Designing a nanobody against FlhA

The target is flagellar biosynthesis protein FlhA from Roseburia intestinalis.

Target sequence: MTEYVRQSLKKAISSKYFPANETTSVITLDPKVEQEIMASVKQTEQGAYLTLDPETTKAIMNSVQNEVTKLENMGKTPIVITSPIVRMYFKKLTEDYFKDLIVVSYNEIESNVELQSVGIISRDGDK

Starting nanobody, numbered sequentially along the chain: DVQLVESGGGLVQPGGSLRLSCAASESIDGFYAMAWYRQGPGEQRELVAVIDYFGILDYADSVKGRFTISRDNAKNMVYLLMSNLRPEDTAVYYCNRLFFRPWGQGTQVTVSS

Predicted complex (target, then binder):
């Protein structure tokens, strides 16, 4: 992928979700959740699949629901920031239940963007 | 809030090297990514290097092959090793949790004959 294409996608995403000269409130993933997702990835000849157990999946989804609800009650768009390696898998995990959830990796954000974390997706909500 | 304090800047000749250090007041284990930014006179702040907690690295094209970011989670330190420095690398360098407030005061790097 050329540098021009990468920069164009970054600019479009940043313009849409992260207005210049504002601090945008976002949700982040607990690194332990990111680690669990990546540990569950199984590579096959047909592609990669998640093998998260049902208990972990349920805990993560409950946490997503809680954070989404909090932001929507504040009149804010729910946006989750993830690492680049996790974004696709987190999107796949959540897209059937949270069709409008915005999931962005931090390499898709222009360097002039400023964020504030107002919620953390975690197992059990304990941190 | 975690506090981030940059150090190691200075005056250096073109072609020289510097190692910048960033000390965190608390654990950085829980941060997705740490980054170095720089801001030249009259310029906007630009992202220079990123290291995520998986160990994946990313660099601005202008510094690839010359700069190396690293982190030591046990010491709560982030480093930027700068080699083959050029006058256009002159800037205030900031260490930050990628994109997140607050910003530190930075450390000045000046590359001059």
């Amino acid at each position: 992928m050329t540098e021009y294409v990468r920069q164009s996608l970054k600019k479009a995403i940043s313009s849409k979700y992260f207005p210049a000269n504002e601090t945008t409130s976002v949700i982040t993933l607990d690194p332990k959740v990111e680690q669990e997702i990546m540990a569950s990835v199984k590579q096959t000849e047909q592609g990669a699949y998640l093998t998260l157990d049902p208990e972990t999946t349920k805990a993560i989804m409950n946490s997503v629901q809680n954070e989404v609800t909090k932001l929507e009650n504040m009149g804010k768009t729910p946006i989750v920031i993830t690492s680049p390696i996790v974004r696709m898998y987190f999107k796949k995990l959540t897209e059937d239940y949270f069709k409008d959830l915005i999931v962005v990796s931090y390499n898709e954000i222009e360097s002039n963007v400023e964020l504030q974390s107002v919620g953390i997706i975690s197992r059990d909500g304990d941190k | 809030d975690v506090q981030l304090v940059e150090s190691g800047g200075g005056l250096v000749q073109p072609g020289g090297s510097l190692r910048l250090s960033c000390a965190a007041s608390e654990s950085i284990d829980g941060f997705y990514a740490m980054a170095w930014y720089r801001q030249g006179p009259g310029e906007q702040r630009e992202l220079v290097a990123v290291i995520d907690y998986f160990g994946i690295l990313d660099y601005a094209d202008s510094v690839k092959g010359r700069f190396t970011i690293s982190r030591d989670n046990a010491k709560n330190m982030v480093y930027l090793l700068m080699s083959n420095l050029r006058p256009e690398d002159t800037a205030v360098y900031y260490c930050n949790r990628l994109f997140f407030r607050p910003w530190g005061q930075g450390t000045q790097v000046t590359v001059s004959s």

All structures and binding effects here are computed, not measured.

Q: What is the predicted binding outcome of Y53R/L98I/R101Y?

A: No meaningful shift, so the starting design stays. In the binder's CDR2, R53 gives up target Q35 but gains a salt bridge to E34 and a hydrogen bond to the L29 backbone. In CDR3, I98 still rests on target Y106, while Y101 loses arginine's salt bridge to E114, and binder F100 loses part of its packing. Gains and losses may cancel.

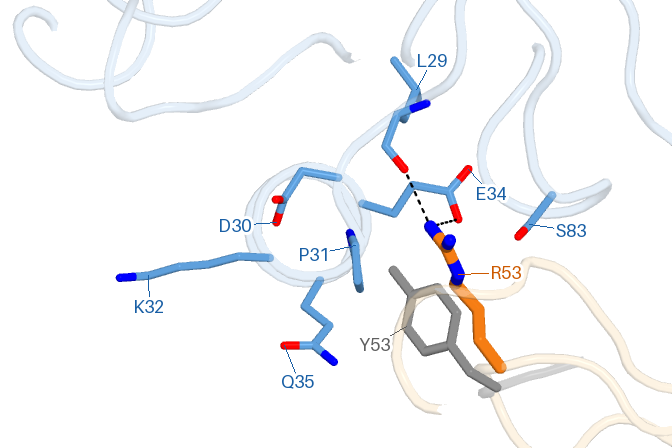
Y53R near target L29, P31, E34 and Q35, with the old side chain gray, the new one orange and target residues blue. These views use one predicted model apiece and draw its polar contacts as dashes; the discussion ignores those that don't recur across predictions.

Q: Would swapping the starting design for the Y32I mutant improve binding?

A: Yes, a large predicted improvement, and Y32I is carried forward. In CDR1, tyrosine hydrogen-bonds to the target's L29 backbone and lies against E34 and Y106. Isoleucine instead sits against target P31 and E34. A smaller nonpolar side chain may fit beside the proline more easily, even at the cost of a hydrogen bond.

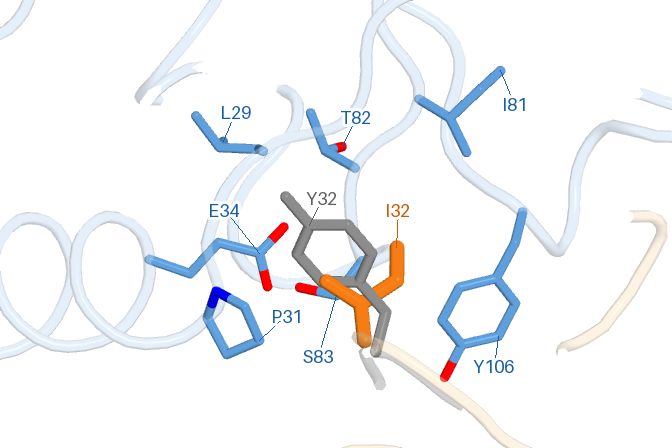
Y32I among target L29, P31, E34 and Y106.

Q: How does F54K/F100S/R101H compare in affinity with the best design so far?

A: It is predicted to fall far short. In CDR2, F54 nestles among target E34, Q35, M38, S83, I85 and V86, whereas lysine keeps only I85. In CDR3, S100 lets go of the target, H101 trades T23, E114 and a backbone bond with L115 for Q116, and the binder shifts. A charge probably suits the greasy patch around binder position 54 poorly, though the mutations cannot be separated here.

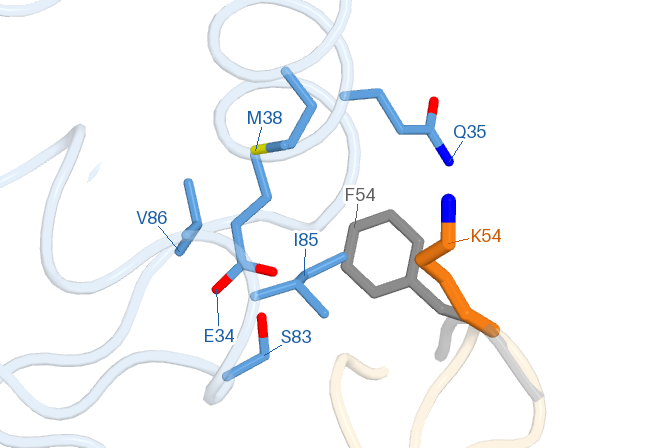
F54K beside target M38, I85 and V86.

Q: True or false: R97T makes the nanobody a weaker binder.

A: True, it is predicted to be much weaker. R97 in CDR3 only grazes target T28 and S117, yet with threonine the binder has no reliable placement. Those faint contacts do not explain the loss; perhaps arginine supports the loop's shape.

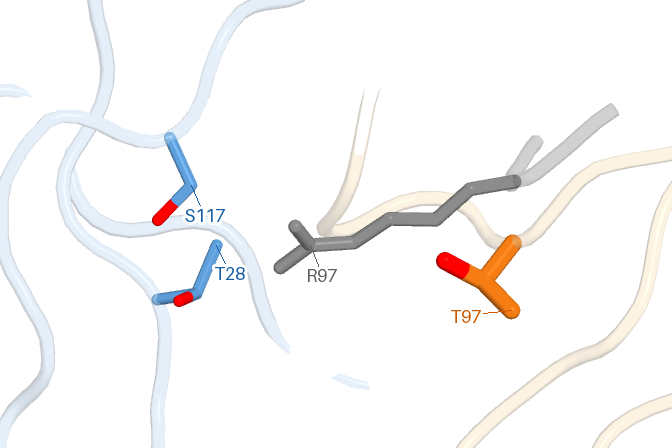
R97T near target T28 and S117.

Q: What happens to binding with F31L/I32G/F100I?

A: A predicted improvement, making this the best design so far. In CDR1, position 31 skims target P31 before and after, while G32 gives up isoleucine's packing on P31 and E34. In CDR3, F100 covers target V26, T28 and L115 through S117, but I100 merely brushes S117. The binder settles differently, with framework E46 hydrogen-bonding to target S111 and framework L47 pairing backbones with it. Smaller loop residues may allow this seating, but no single mutation can take the credit.

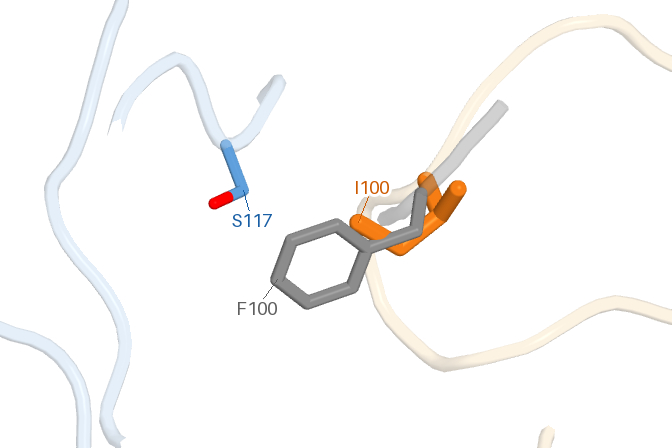
F100I near target S117, with the old binder laid onto the new pose.

Q: Would we gain by moving to D29S/D52L/F54T?

A: No, it is a large predicted setback, with no dependable binding position. D29 in CDR1 has no lasting contact to lose. In CDR2, however, D52 hydrogen-bonds to target S83 and Y106, which a leucine side chain cannot do, and threonine is probably too small to replace the F54 ring against target M38, I85 and V86.

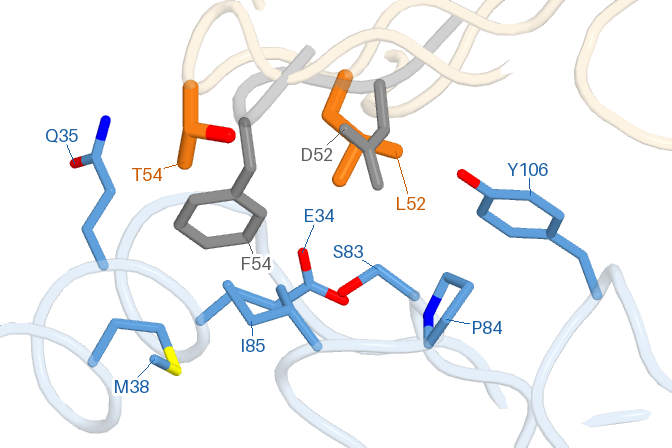
D52L/F54T among target M38, S83, I85 and Y106.

Q: How does G32I measure up against the best design so far?

A: Its predicted affinity is far lower. G32 lightly touches target P31, and restoring isoleucine leaves the complex uncertain. Isoleucine helps earlier, but alongside binder F31 and F100. With those replaced, the new seating may leave no room for a branched side chain here.

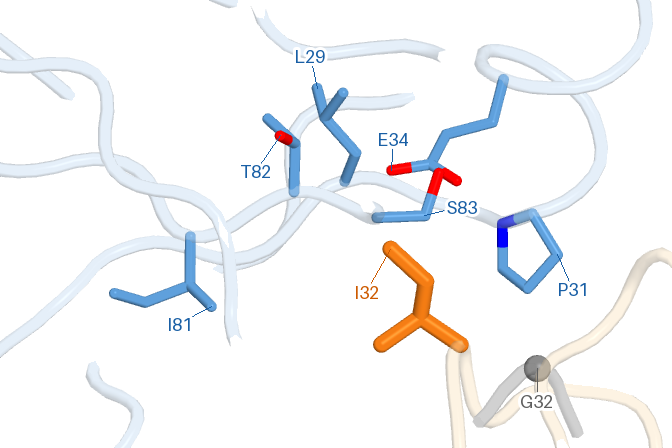
G32I near target P31, E34 and I81.

Q: True or false: F54V weakens binding.

A: True, and the predicted loss is large, with no convincing docked arrangement. This mutation isolates binder F54. Valine is hydrophobic too, so greasiness alone seems insufficient: spanning the target from Q35 and M38 to I85 and V86 probably takes the ring's reach.

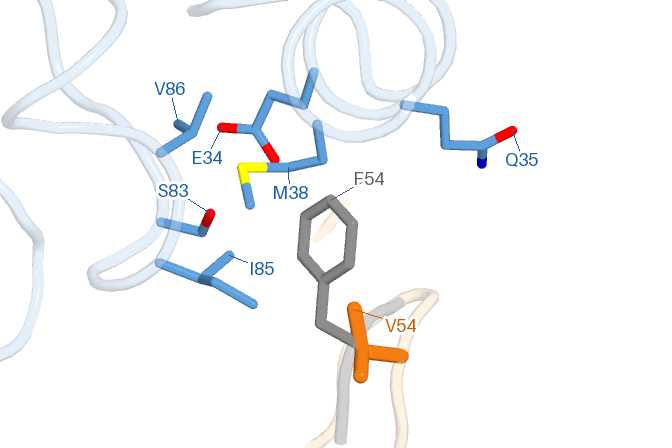
F54V among target Q35, M38, I85 and V86.

Q: What is the binding outcome of F99H?

A: A large predicted reduction. F99 in CDR3 lies against target I81, Y106 and L115 and pairs backbones with S117. Histidine moves toward target I109, hydrogen-bonds to the S111 and V113 backbones, and pairs with L115 instead. The binder shifts, and its E46 and L47 lose their bonds to target S111. The new polar contacts apparently cannot repay the lost packing and framework grip.

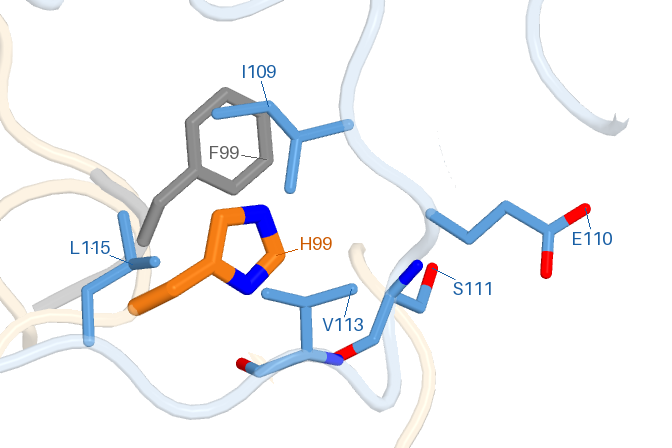
F99H near target I109, S111, V113 and L115, with the old binder laid onto the new pose.

Q: Would trading the best design so far for G30M/Y53H improve binding?

A: Yes, an improvement is predicted, and both mutations are kept. In CDR1, G30 hardly reaches target P31, while methionine lies against K32, plausibly along its hydrocarbon stem. In CDR2, histidine retains tyrosine's contact with target Q35, adds P31 and hydrogen-bonds to E34. A compact hydrogen-bond donor may suit that acidic spot, though either mutation could carry the gain.

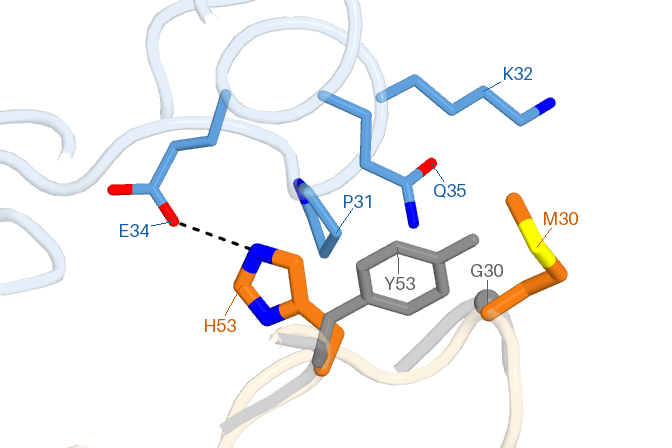
G30M/Y53H beside target P31, K32, E34 and Q35.

Q: Where does L31F/F99L/R101Y stand relative to the best design so far?

A: Far below it in predicted affinity. Binder position 31 still just skims target P31. L99 keeps target I81, L115 and the S117 backbone bond but misses Y106, which binder D58 also loses. Y101 keeps target Q116 but forfeits arginine's hydrogen bond to T23 and salt bridge to E114. Both CDR3 mutations are plausible causes, although R101Y appears earlier in a mutant that holds level.

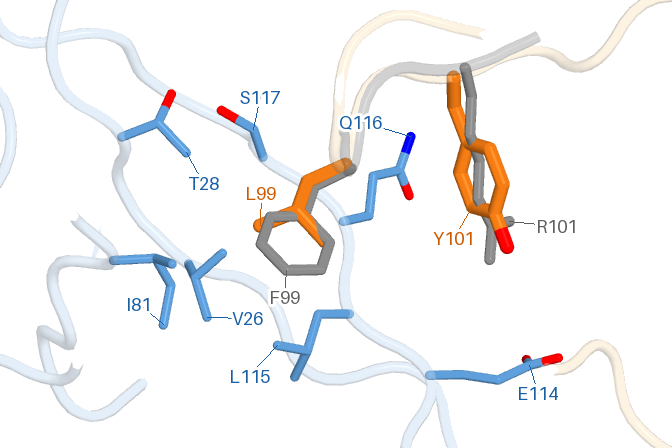
F99L/R101Y near target I81, E114, L115 and Q116.

Q: True or false: H53V/F54R/F99I loosens the nanobody's hold.

A: True, the modelled binding is far weaker, and no trustworthy complex emerges. Valine cannot reproduce histidine's hydrogen bond to target E34, arginine brings charge to the patch around M38, and isoleucine removes the ring that meets Y106. Any of these could contribute.

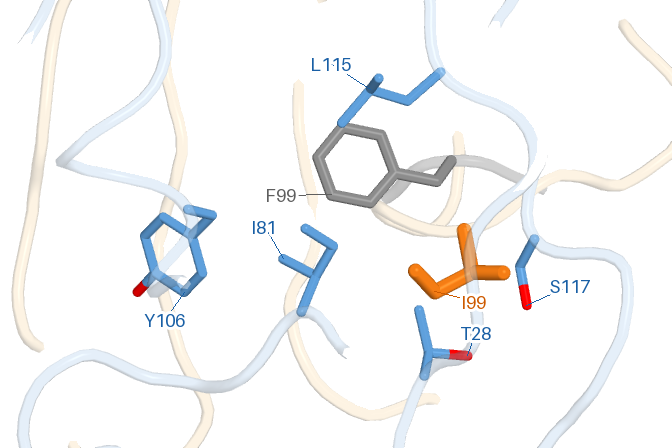
F99I near target I81, Y106 and L115, with the mutant laid onto the earlier design's pose.

Q: What does D52G do to binding?

A: It sharply reduces predicted binding. Glycine loses aspartate's hydrogen bonds to target S83 and Y106 and scarcely meets Y106 at all. Further away, binder M30 leaves target K32, and framework Q44 and E46 lose their hydrogen bonds to target N21 and S111. The carboxylate, a good partner for hydroxyl groups, may help align the whole interface.

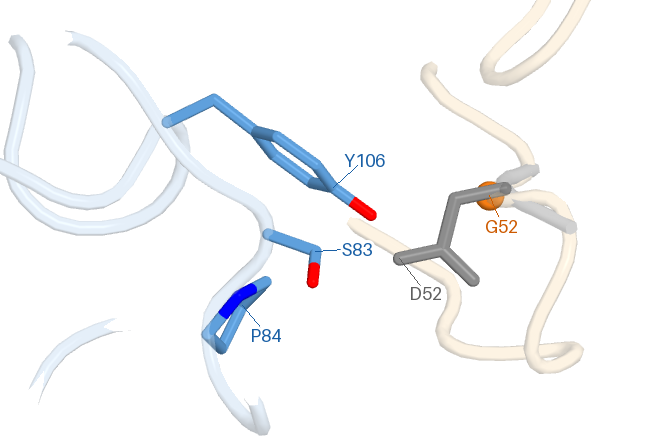
D52G beside target S83, P84 and Y106.

Q: Would F54V/F99D be a step up from the best design so far?

A: No, a major setback is predicted, with no settled binding position. F54V is already costly alone. Aspartate at binder position 99 also puts a charge where a ring meets target I81, Y106 and L115, which is probably unfavorable, though its share is unknown.

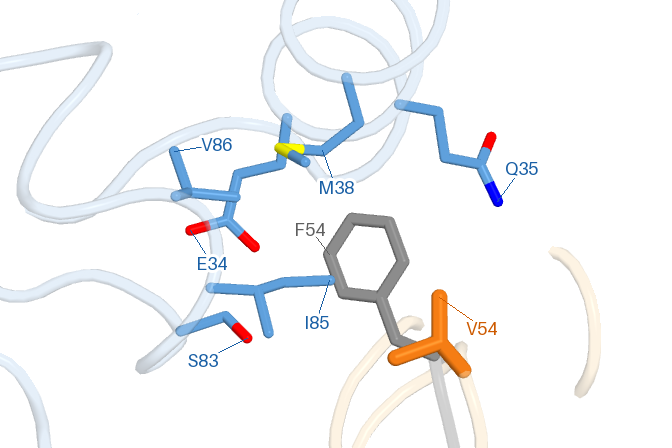
F54V near target M38, I85 and V86, with the mutant laid onto the earlier design's pose.

Q: How does the affinity of L31G/F54Y compare with that of the best design so far?

A: It is predicted to fall far short, and its placement is unresolved. Tyrosine keeps the ring at binder position 54, but its hydroxyl may crowd the site by target M38 and V86. L31 only brushes target P31, yet glycine there could loosen CDR1, so tyrosine cannot be blamed alone.

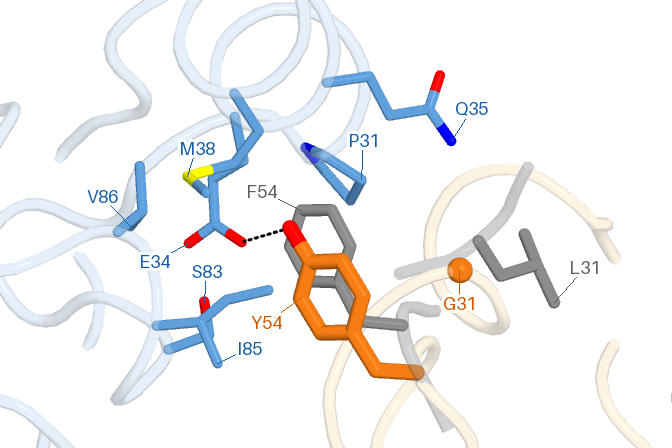
L31G/F54Y near target P31, M38, I85 and V86.

Q: True or false: with binder M30 and H53 now present, G32I weakens binding.

A: True, the predicted drop is again large. Where glycine just grazes target P31, isoleucine presses against P31, I81 and T82. The binder shifts, and although its F99 finds new partners, it loses the contact with target K32 and framework hydrogen bonds to N21 and S111. Extra local packing seems to push it out of a better arrangement.

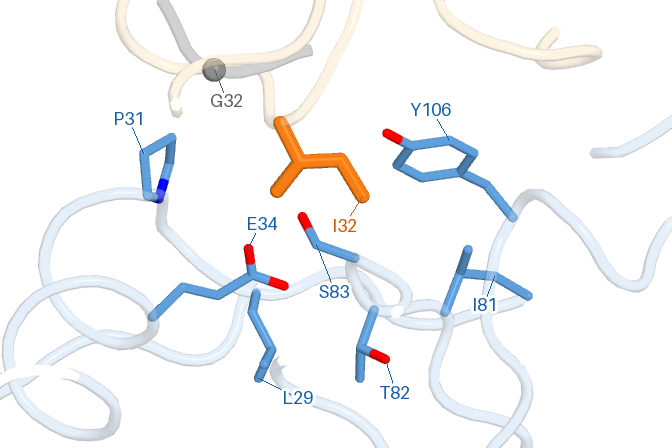
G32I among target P31, I81 and T82.

Q: What is the binding outcome of M30F/L31F/H53Y?

A: A predicted reduction, so the mutant is set aside. F30 loses methionine's contact with target K32 and only skims P31 and Q35, while binder position 31 stays peripheral. Y53 hydrogen-bonds to target Q35 instead of E34 and leaves P31, and binder F54 loses target Q35. The bulkier rings may fit this helix less well.

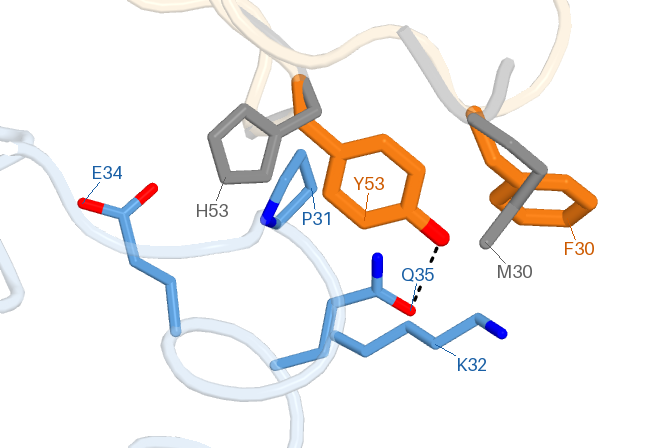
M30F/H53Y beside target P31, K32, E34 and Q35.

The best design overall carries G30M/F31L/Y32G/Y53H/F100I. It is predicted to bind far better than the start, with a confidently modelled interface.

Final sequence: DVQLVESGGGLVQPGGSLRLSCAASESIDMLGAMAWYRQGPGEQRELVAVIDHFGILDYADSVKGRFTISRDNAKNMVYLLMSNLRPEDTAVYYCNRLFIRPWGQGTQVTVSS

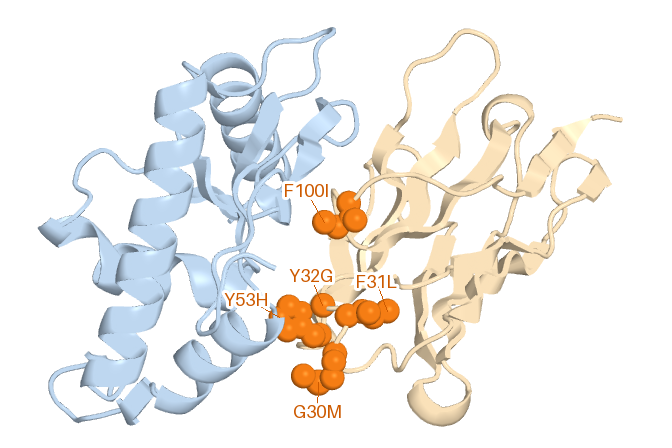
The final complex, with the target pale blue, the binder pale orange and side chains that differ from the start as orange spheres.

For this target, the predictions favor phenylalanines at binder positions 54 and 99, the first against target M38, I85 and V86, the second against I81, Y106 and L115. They favor aspartate at 52 to hydrogen-bond with target S83 and Y106, and keeping arginine at 97 despite its faint contacts.

Around that core, they favor binder M30 and H53 together, a flexible nonpolar chain and a compact polar ring along the target helix from P31 to Q35. Glycine at 32, with L31 and I100, goes with a seating in which framework E46 and L47 hold target S111, while binder R101 supplies a positive partner for target E114.

They argue against shrinking or charging position 54, making 99 polar, removing the carboxylate at 52, and adding bulk at 32 once that seating is in place. A new local contact appears worthwhile only if the rest of the interface can accommodate it.